The target is sarcosine oxidase subunit gamma from Alphaproteobacteria.

Target sequence: MTAFGARDPRVGRVGALTVNERSDIALASVAIRRGRDLTASAAAAGVPLPGPARHLSGTPCSAFWVTPEMWFVEAPFASHEDLAAHLKAAMGDAASITEQTDAWVILDLAAPDLAPLLERLSNVDFPAAPKGFATRTVIDHLGCYLIKHGPGSVRLYGPRSSAQSLWHAIEVAAASVW

Starting minibinder sequence: GEKMKKLKKRLKKLLKLISNDNFYEQGSYFLDFAEYYLNRDYSEDDEEEMEQYLKQFESFYYRWKRRHQ

Computed backbone of the complex, before any changes:
Amino acid sequence: MTAFGARDPRVGRVGALTVNERSDIALASVAIRRGRDLTASAAAAGVPLPGPARHLSGTPCSAFWVTPEMWFVEAPFASHEDLAAHLKAAMGDAASITEQTDAWVILDLAAPDLAPLLERLSNVDFPAAPKGFATRTVIDHLGCYLIKHGPGSVRLYGPRSSAQSLWHAIEVAAASVW
Amino acid sequence: GEKMKKLKKRLKKLLKLISNDNFYEQGSYFLDFAEYYLNRDYSEDDEEEMEQYLKQFESFYYRWKRRHQ
């Protein structure tokens, strides 16, 4: 069941914008415990540990920074349905691991240039942000994570329970741009 | 290095501006950013990453301030 209560992931198009719900991503948070070091265990597991405000792609896992002691780690759901358990086995007592897959709606936004849209949705200085920039931002009063994969490629993580509100805000903003 | 010292001074300046305004709605991520860099040894810091994020929060603050005036 998707964040919108459907069998299939939602796809929408408003002008030049395509919005794709991602229901195929496993997600977990990794919080390093006080005085511990995850460098070796993360490297052995193929988990990047990006610095502040960064997303790094990897194999099998990608990750983005959330706090000085916390990352969100993601992998394909089909191969890593048990991602939190996998990370716990790899990192042991050094980290607190929390399953996150069902807490978020994940939306991939695509257009030739997303800047006009994002100017209406967020205070992020999107054109100036580098590729791989990760941040928390407020979109329509919802606390979201935004990852810039490129000038025409953004992934948003919003509260799953607010998926309809987030989707609607994106549609309205896009209709005023295109 | 010398650049990191200048960047940390810019970070402290922005932190002071934020505490004089009600930027707290956007500011929790910046507070985590500031905690990361201000409590660390200079030799451990990545100047390029710090600068890019600091610029983003400077831009966040002024965009927010413009919209809330």
């Amino acid at each position: 069941m998707t964040a919108f209560g459907a069998r299939d992931p939602r796809v929408g198009r408003v002008g030049a914008l395509t919005v794709n719900e991602r229901s195929d991503i496993a997600l977990a948070s990794v919080a390093i415990r006080r005085g511990r070091d995850l460098t070796a265990s993360a490297a052995a597991a193929g988990v990047p540990l990006p610095g502040p405000a960064r997303h790094l792609s990897g194999t099998p896992c990608s990750a983005f920074w959330v706090t000085p002691e916390m990352w969100f780690v993601e992998a394909p759901f089909a191969s890593h349905e048990d991602l939190a358990a996998h990370l716990k086995a790899a990192m042991g007592d050094a980290a607190s691991i929390t399953e996150q897959t069902d807490a978020w709606v994940i939306l991939d936004l695509a257009a030739p240039d997303l800047a006009p849209l994002l100017e209406r949705l967020s205070n992020v200085d999107f054109p100036a942000a580098p590729k791989g920039f990760a941040t928390r931002t407020v979109i329509d009063h919802l606390g979201c994570y935004l990852i810039k994969h490129g000038p025409g490629s953004v992934r948003l993580y919003g509260p799953r329970s607010s998926a309809q509100s987030l989707w609607h805000a994106i549609e309205v903003a896009a209709a005023s741009v295109w | 290095g010398e650049k990191m010292k200048k960047l940390k001074k810019r970070l402290k300046k922005l932190l002071k501006l934020i505490s004089n305004d009600n930027f707290y709605e956007q500011g929790s991520y910046f507070l985590d950013f500031a905690e990361y860099y201000l409590n660390r040894d200079y030799s451990e810091d990545d100047e390029e990453e710090m600068e890019q994020y600091l610029k983003q929060f400077e831009s966040f603050y002024y965009r927010w301030k413009r919209r809330h005036q």

Every structure and binding outcome here is a computational prediction, and none comes from an assay.

## Lysine at 63

What does lysine in place of the binder's Arg63 do to predicted affinity? Nothing meaningful, so the starting design remains the running best. Arg63, on the binder's third helix, forms a salt bridge with the target's Glu119 and rests against Asp125. Lysine keeps the bridge, leans on the target's Asn123 instead and hydrogen-bonds to the backbone of Val124. One long, positive side chain seems able to stand in for the other.

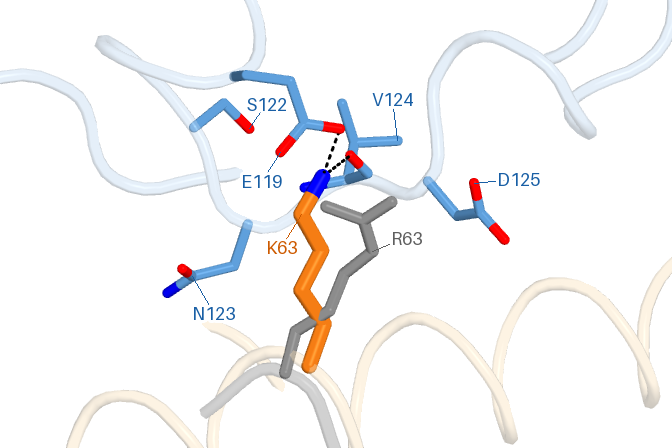
Lysine (orange) in place of Arg63 (gray), with target residues in blue, including Glu119, Asn123 and Val124. Only one of the repeated predictions is pictured each time, with dashes for its possible hydrogen bonds; the text counts only contacts that most of the models share.

## Histidine at 63

What's the predicted binding outcome of histidine in place of Arg63? A large reduction, and the edit is dropped. The variant has no reliable modelled position on the target, so its contacts are unknown. Histidine is shorter than arginine and mostly uncharged at neutral pH, which probably makes it a poor partner for the target's Glu119.

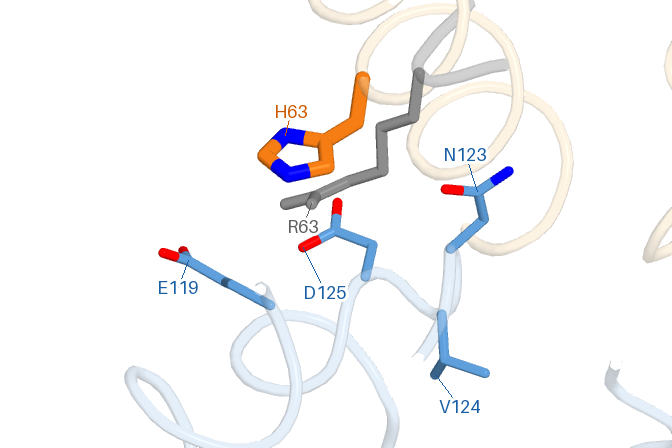
Histidine in place of Arg63, with the target's Glu119 and Asp125.

## Threonine at 32

Does threonine in place of Asp32 help or hurt predicted binding? It hurts, so aspartate stays. Asp32, on the binder's second helix, lies against the target's Trp65, Thr67 and Pro68. With threonine, the complex can't be modelled with confidence. Threonine removes a charge and branches close to the backbone, which helices tend to dislike, but the contacts don't reveal whether either matters.

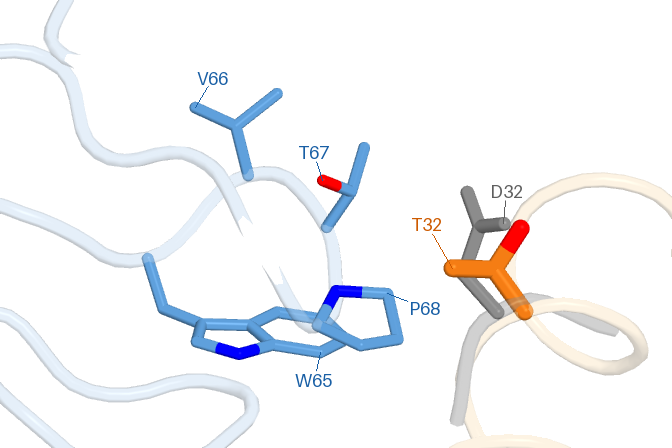
Threonine in place of Asp32, laid onto the earlier design's pose beside the target's Trp65, Thr67 and Pro68.

## Valine at 63

What does valine in place of Arg63 do to predicted affinity? It lowers it, and arginine stays. The binder's placement is again uncertain. Short, nonpolar valine cannot form a salt bridge with the target's Glu119. Taken with lysine and histidine, it suggests that this position needs reach, positive charge or both.

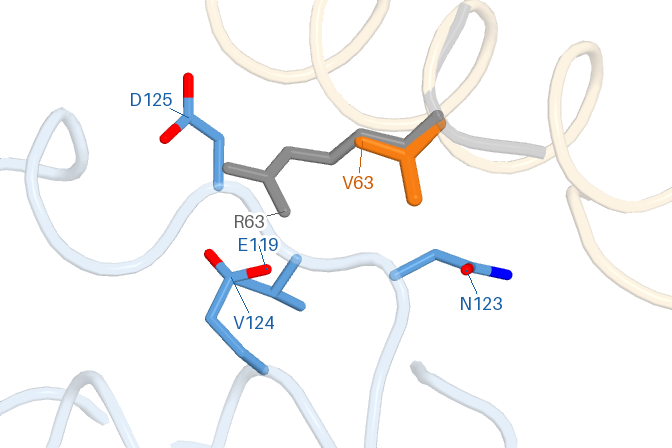
Valine in place of Arg63, laid onto the earlier design's pose near the target's Glu119 and Asp125.

## Isoleucine at 29

What's the predicted binding outcome of isoleucine in place of Tyr29? A large reduction, so the running best is unchanged. From the second helix, Tyr29 nestles against the target's strand residues Trp65, Val66, Thr135 and Arg136, and hydrogen-bonds to the backbone of Trp65. No dependable arrangement emerges for the variant. Isoleucine is hydrophobic, but it lacks the broad ring and the hydroxyl that this site seems to use.

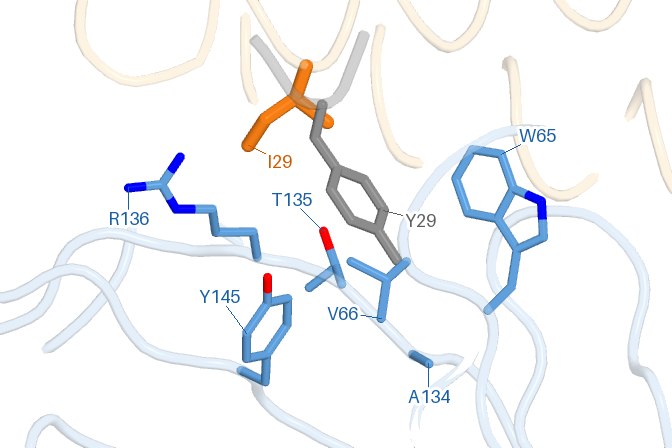
Isoleucine in place of Tyr29, laid onto the earlier design's pose among the target's Trp65, Val66, Thr135 and Arg136.

## Glutamate at 26

Does glutamate in place of Gln26 help or hurt predicted binding? It helps greatly, and this design becomes the running best. Gln26, on the second helix, only grazes the target's Thr137 and Val138. Glutamate settles against both and hydrogen-bonds to Asn123, Thr137 and the backbone of Val138. Elsewhere, the binder's Phe57 comes into contact with the target's Phe133.

The two side chains are nearly the same size, but glutamate's charged carboxylate is a stronger hydrogen-bond acceptor. That probably suits this cluster of donors on the target.

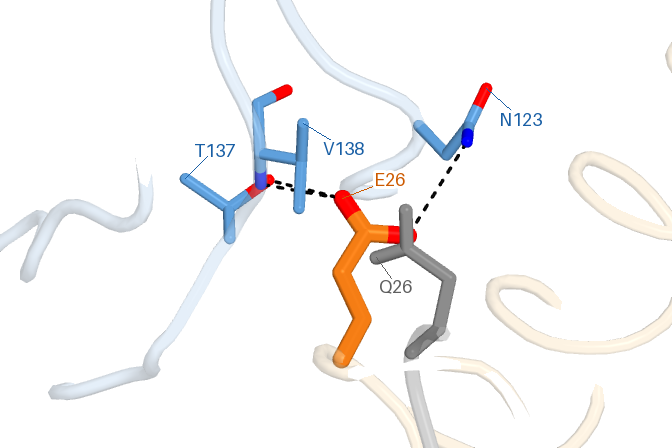
Glutamate in place of Gln26, with the target's Asn123, Thr137 and Val138.

## Aspartate at 29

With Glu26 carried forward, what does aspartate in place of Tyr29 do to predicted affinity? It lowers it sharply, and tyrosine stays. In the running best, Tyr29 also touches the target's Ala53, Ala134 and Tyr145, and hydrogen-bonds to the backbones of both Trp65 and Ala134. The aspartate variant can't be placed reliably. A small, charged group probably leaves much of this site unfilled and is costly to bury.

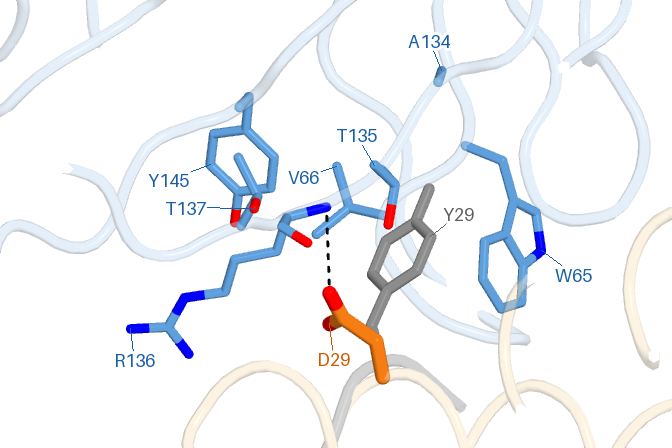
Aspartate in place of Tyr29, with the target's Trp65, Ala134, Arg136 and Tyr145.

## Asparagine at 60

What's the predicted binding outcome of asparagine in place of Phe60? A large improvement, giving a new running best with both Glu26 and Asn60. Phe60, on the third helix, touches only the target's Asn123. Asparagine sits against Val124 and hydrogen-bonds to the backbone of Asp125. This target loop offers polar backbone groups, which a compact amide can pair with and a phenyl ring cannot. That is the likely source of the gain.

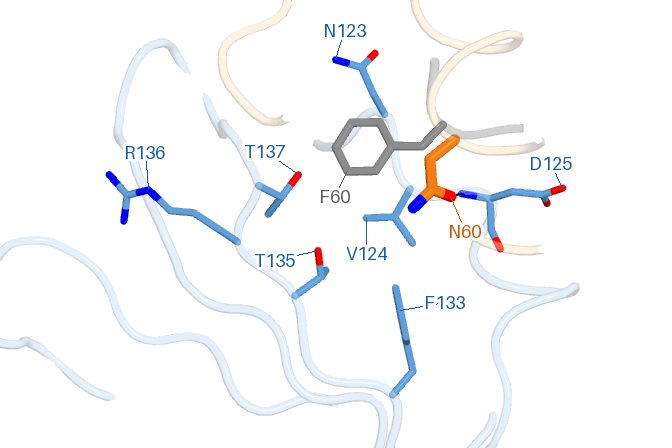
Asparagine in place of Phe60, with the target's Asn123, Val124 and Asp125.

## Histidine at 60

Does histidine in place of Asn60 help or hurt predicted binding? It hurts, so asparagine stays. Histidine lies against the target's Asn123 and Val124, but the hydrogen bond to the backbone of Asp125 disappears. Polarity alone doesn't appear to be enough. Like phenylalanine, histidine brings a ring to the loop without making asparagine's bond.

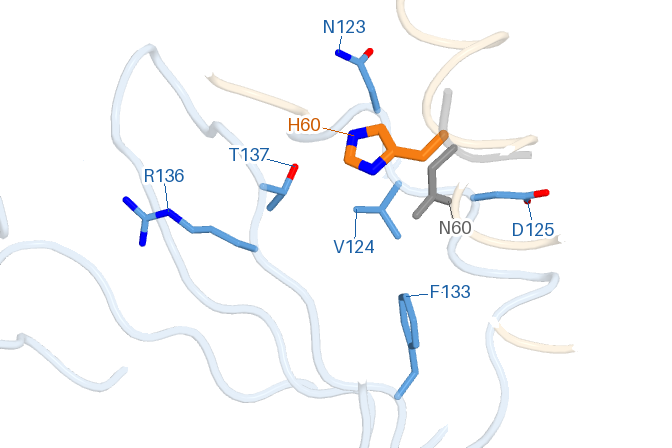
Histidine in place of Asn60, with the target's Asn123, Val124 and Asp125.

## Valine at 57

What does valine in place of Phe57 do to predicted affinity? It lowers it substantially, and the edit is discarded. Phe57 reaches from the third helix to the target's Ala53 and Phe133, while valine makes no lasting contact with the target. A new hydrogen bond from the binder's Arg63 to the backbone of the target's Asn123 doesn't make up the loss. Valine is probably too short to reach this hydrophobic patch.

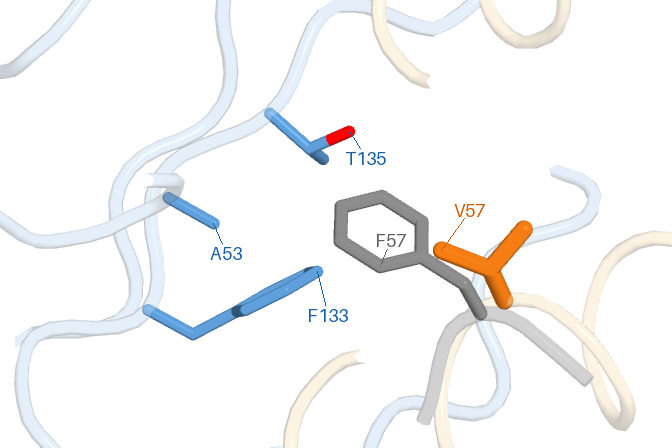
Valine in place of Phe57, with the target's Ala53 and Phe133.

## Isoleucine at 56

What's the predicted binding outcome of isoleucine in place of Gln56? No meaningful shift, and glutamine stays. Gln56, on the third helix, hydrogen-bonds to the backbones of the target's Asp125 and Ala129 and touches Ala129 and Phe133. Isoleucine gives up the bonds but spreads across Ala128, Ala129, Pro130 and Phe133. The added nonpolar contact seems to roughly repay the lost polar contact.

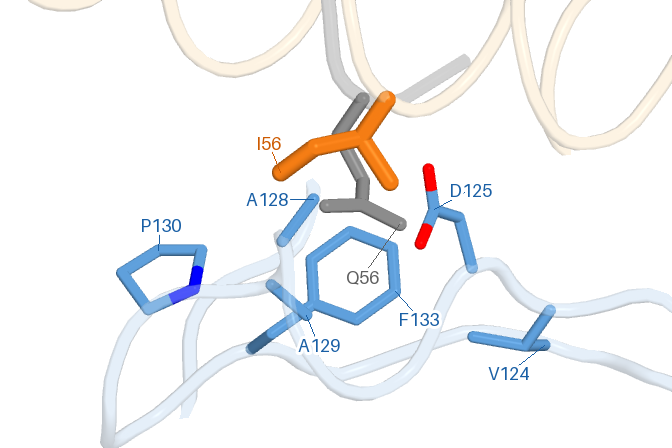
Isoleucine in place of Gln56, with the target's Asp125, Ala128, Ala129, Pro130 and Phe133.

## Lysine at 63, revisited

With Glu26 and Asn60 present, does lysine in place of Arg63 help or hurt predicted binding? Neither, and arginine stays. Here Arg63 merely rests on the target's Asp125. Lysine restores the salt bridge to Glu119, touches Asn123 and Val124, and hydrogen-bonds to the backbones of Ser122 and Val124.

Elsewhere, the binder's Phe23 meets the target's Asn123 and its Glu25 meets Arg136 and Thr137, while its Glu26 no longer nestles against Val138. The added contacts bring no net gain, so the salt bridge alone probably doesn't explain this position's preferences.

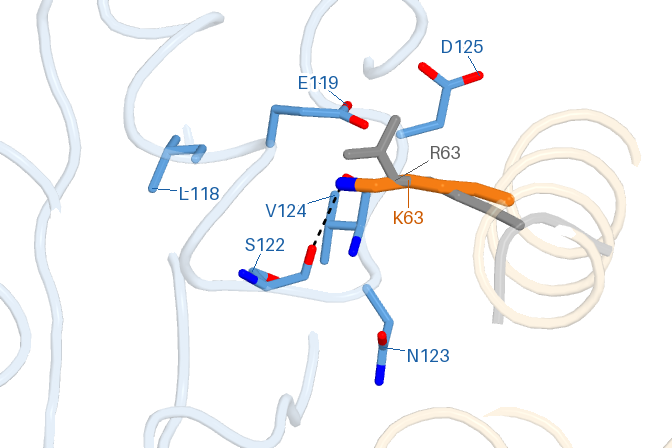
Lysine in place of Arg63, with the target's Glu119, Ser122, Asn123 and Val124.

## Tryptophan at 35

What does tryptophan in place of Glu35 do to predicted affinity? It holds steady, so the edit isn't kept. Glu35, on the second helix, touches the target's Pro68 and sits near the like charge of Glu69. Tryptophan keeps the proline contact and removes that charge pairing, which apparently costs little.

The binder's Phe23, Glu25 and Glu26 shift as in the previous trial, and its Arg67 loses a hydrogen bond to the backbone of the target's Ser122.

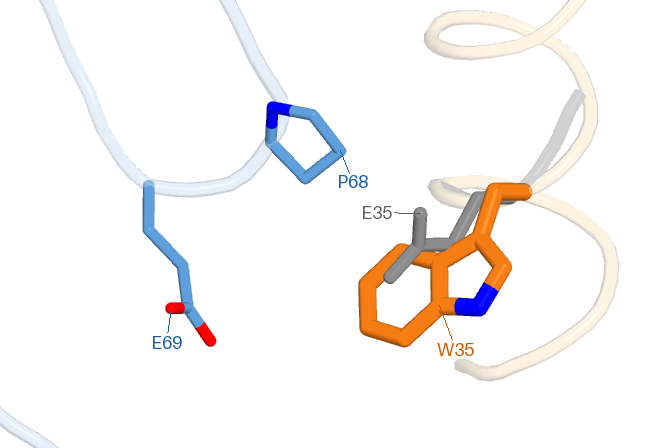
Tryptophan in place of Glu35, with the target's Pro68 and Glu69.

## Tryptophan at 36

What's the predicted binding outcome of tryptophan in place of Tyr36? No real change, and tyrosine stays. From the second helix, either residue lies against the target's Pro52 and Pro68. Aromatic faces sit well on proline rings, and the larger ring system finds no new partner, which may explain the tie.

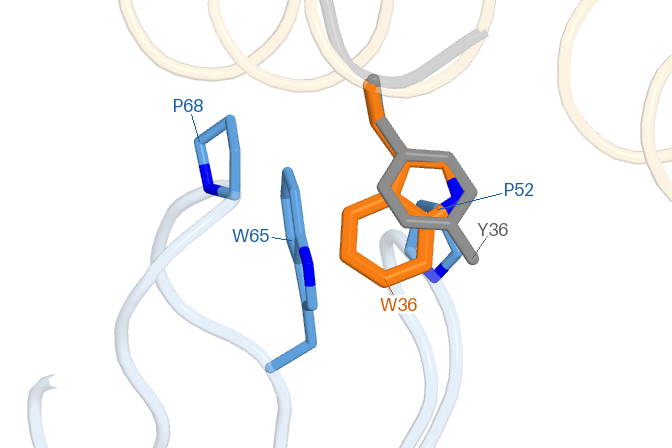
Tryptophan in place of Tyr36, with the target's Pro52 and Pro68.

## Tyrosine at 67

Does tyrosine in place of Arg67 help or hurt predicted binding? Neither, so the running best stands. Arg67, near the end of the third helix, hydrogen-bonds to the target's Asn123 and the backbones of Glu119 and Ser122. Tyrosine keeps no consistent hold on the target.

The shifts at the binder's Phe23, Glu25 and Glu26 appear again. They may offset the loss, or arginine's bonds may be worth little at the end of a helix, where water can compete for them.

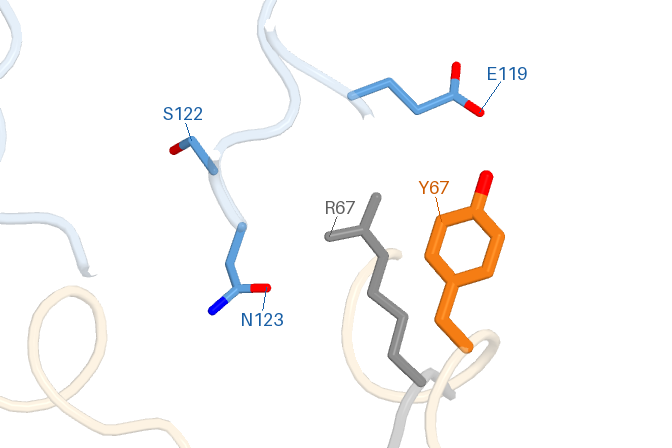
Tyrosine in place of Arg67, with the target's Glu119, Ser122 and Asn123.

## Lysine at 35

What does lysine in place of Glu35 do to predicted affinity? Nothing appreciable, and glutamate stays. Reversing the charge might seem to suit the target's Glu69, but lysine forms no salt bridge and only brushes Pro68. With negative, aromatic and positive side chains faring alike, this position seems to contribute little.

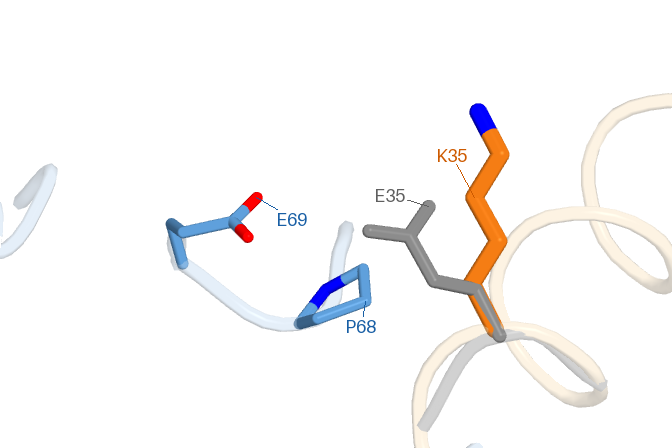
Lysine in place of Glu35, with the target's Pro68 and Glu69.

## Aspartate at 29, revisited

Now that Asn60 has joined Glu26, what's the predicted binding outcome of aspartate in place of Tyr29? Again a large reduction, and tyrosine stays. This time the contacts can be read. Aspartate hydrogen-bonds to the target's Thr135 and the backbone of Arg136, which it also lies against. The binder's Ser28 adds hydrogen bonds to Arg136, and its Asp32 forms a salt bridge with the same residue.

But tyrosine's contacts with the target's Ala53, Trp65, Val66, Ala134 and Tyr145 are gone. New polar bonds apparently can't replace a ring that fills the site.

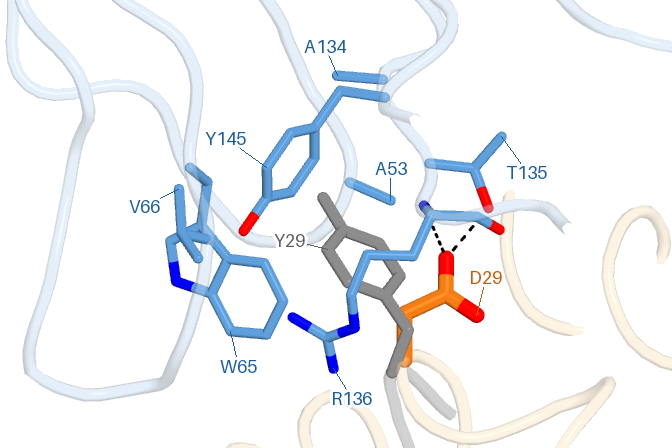
Aspartate in place of Tyr29, with the target's Trp65, Ala134, Thr135 and Arg136.

## What this target wants

The best design overall carries glutamate in place of Gln26 and asparagine in place of Phe60. It is predicted to bind far better than the starting design, and its interface is modelled with confidence.

Final sequence: GEKMKKLKKRLKKLLKLISNDNFYEEGSYFLDFAEYYLNRDYSEDDEEEMEQYLKQFESNYYRWKRRHQ

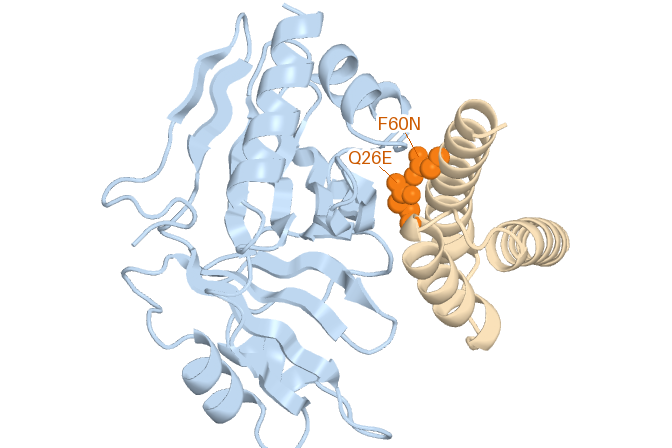
The whole final complex, with the target pale blue, the binder pale orange and the changed side chains, Glu26 and Asn60, as orange spheres.

The predictions favor aromatic anchors at binder positions 29 and 57: tyrosine in the site around the target's Trp65 and Ala134, and phenylalanine against Ala53 and Phe133. They also favor well-fitted polar groups, with glutamate at 26 bonding to the target's Asn123, Thr137 and Val138, and asparagine at 60 bonding to the backbone of Asp125. Binder position 63 does best with a long, positive side chain, either arginine or lysine, and 32 prefers aspartate to threonine.

Binder positions 35, 36, 56 and 67 tolerate the replacements tried, with no predicted gain. The predictions argue against smaller side chains at 29 and 57, phenylalanine or histidine at 60, and histidine or valine at 63.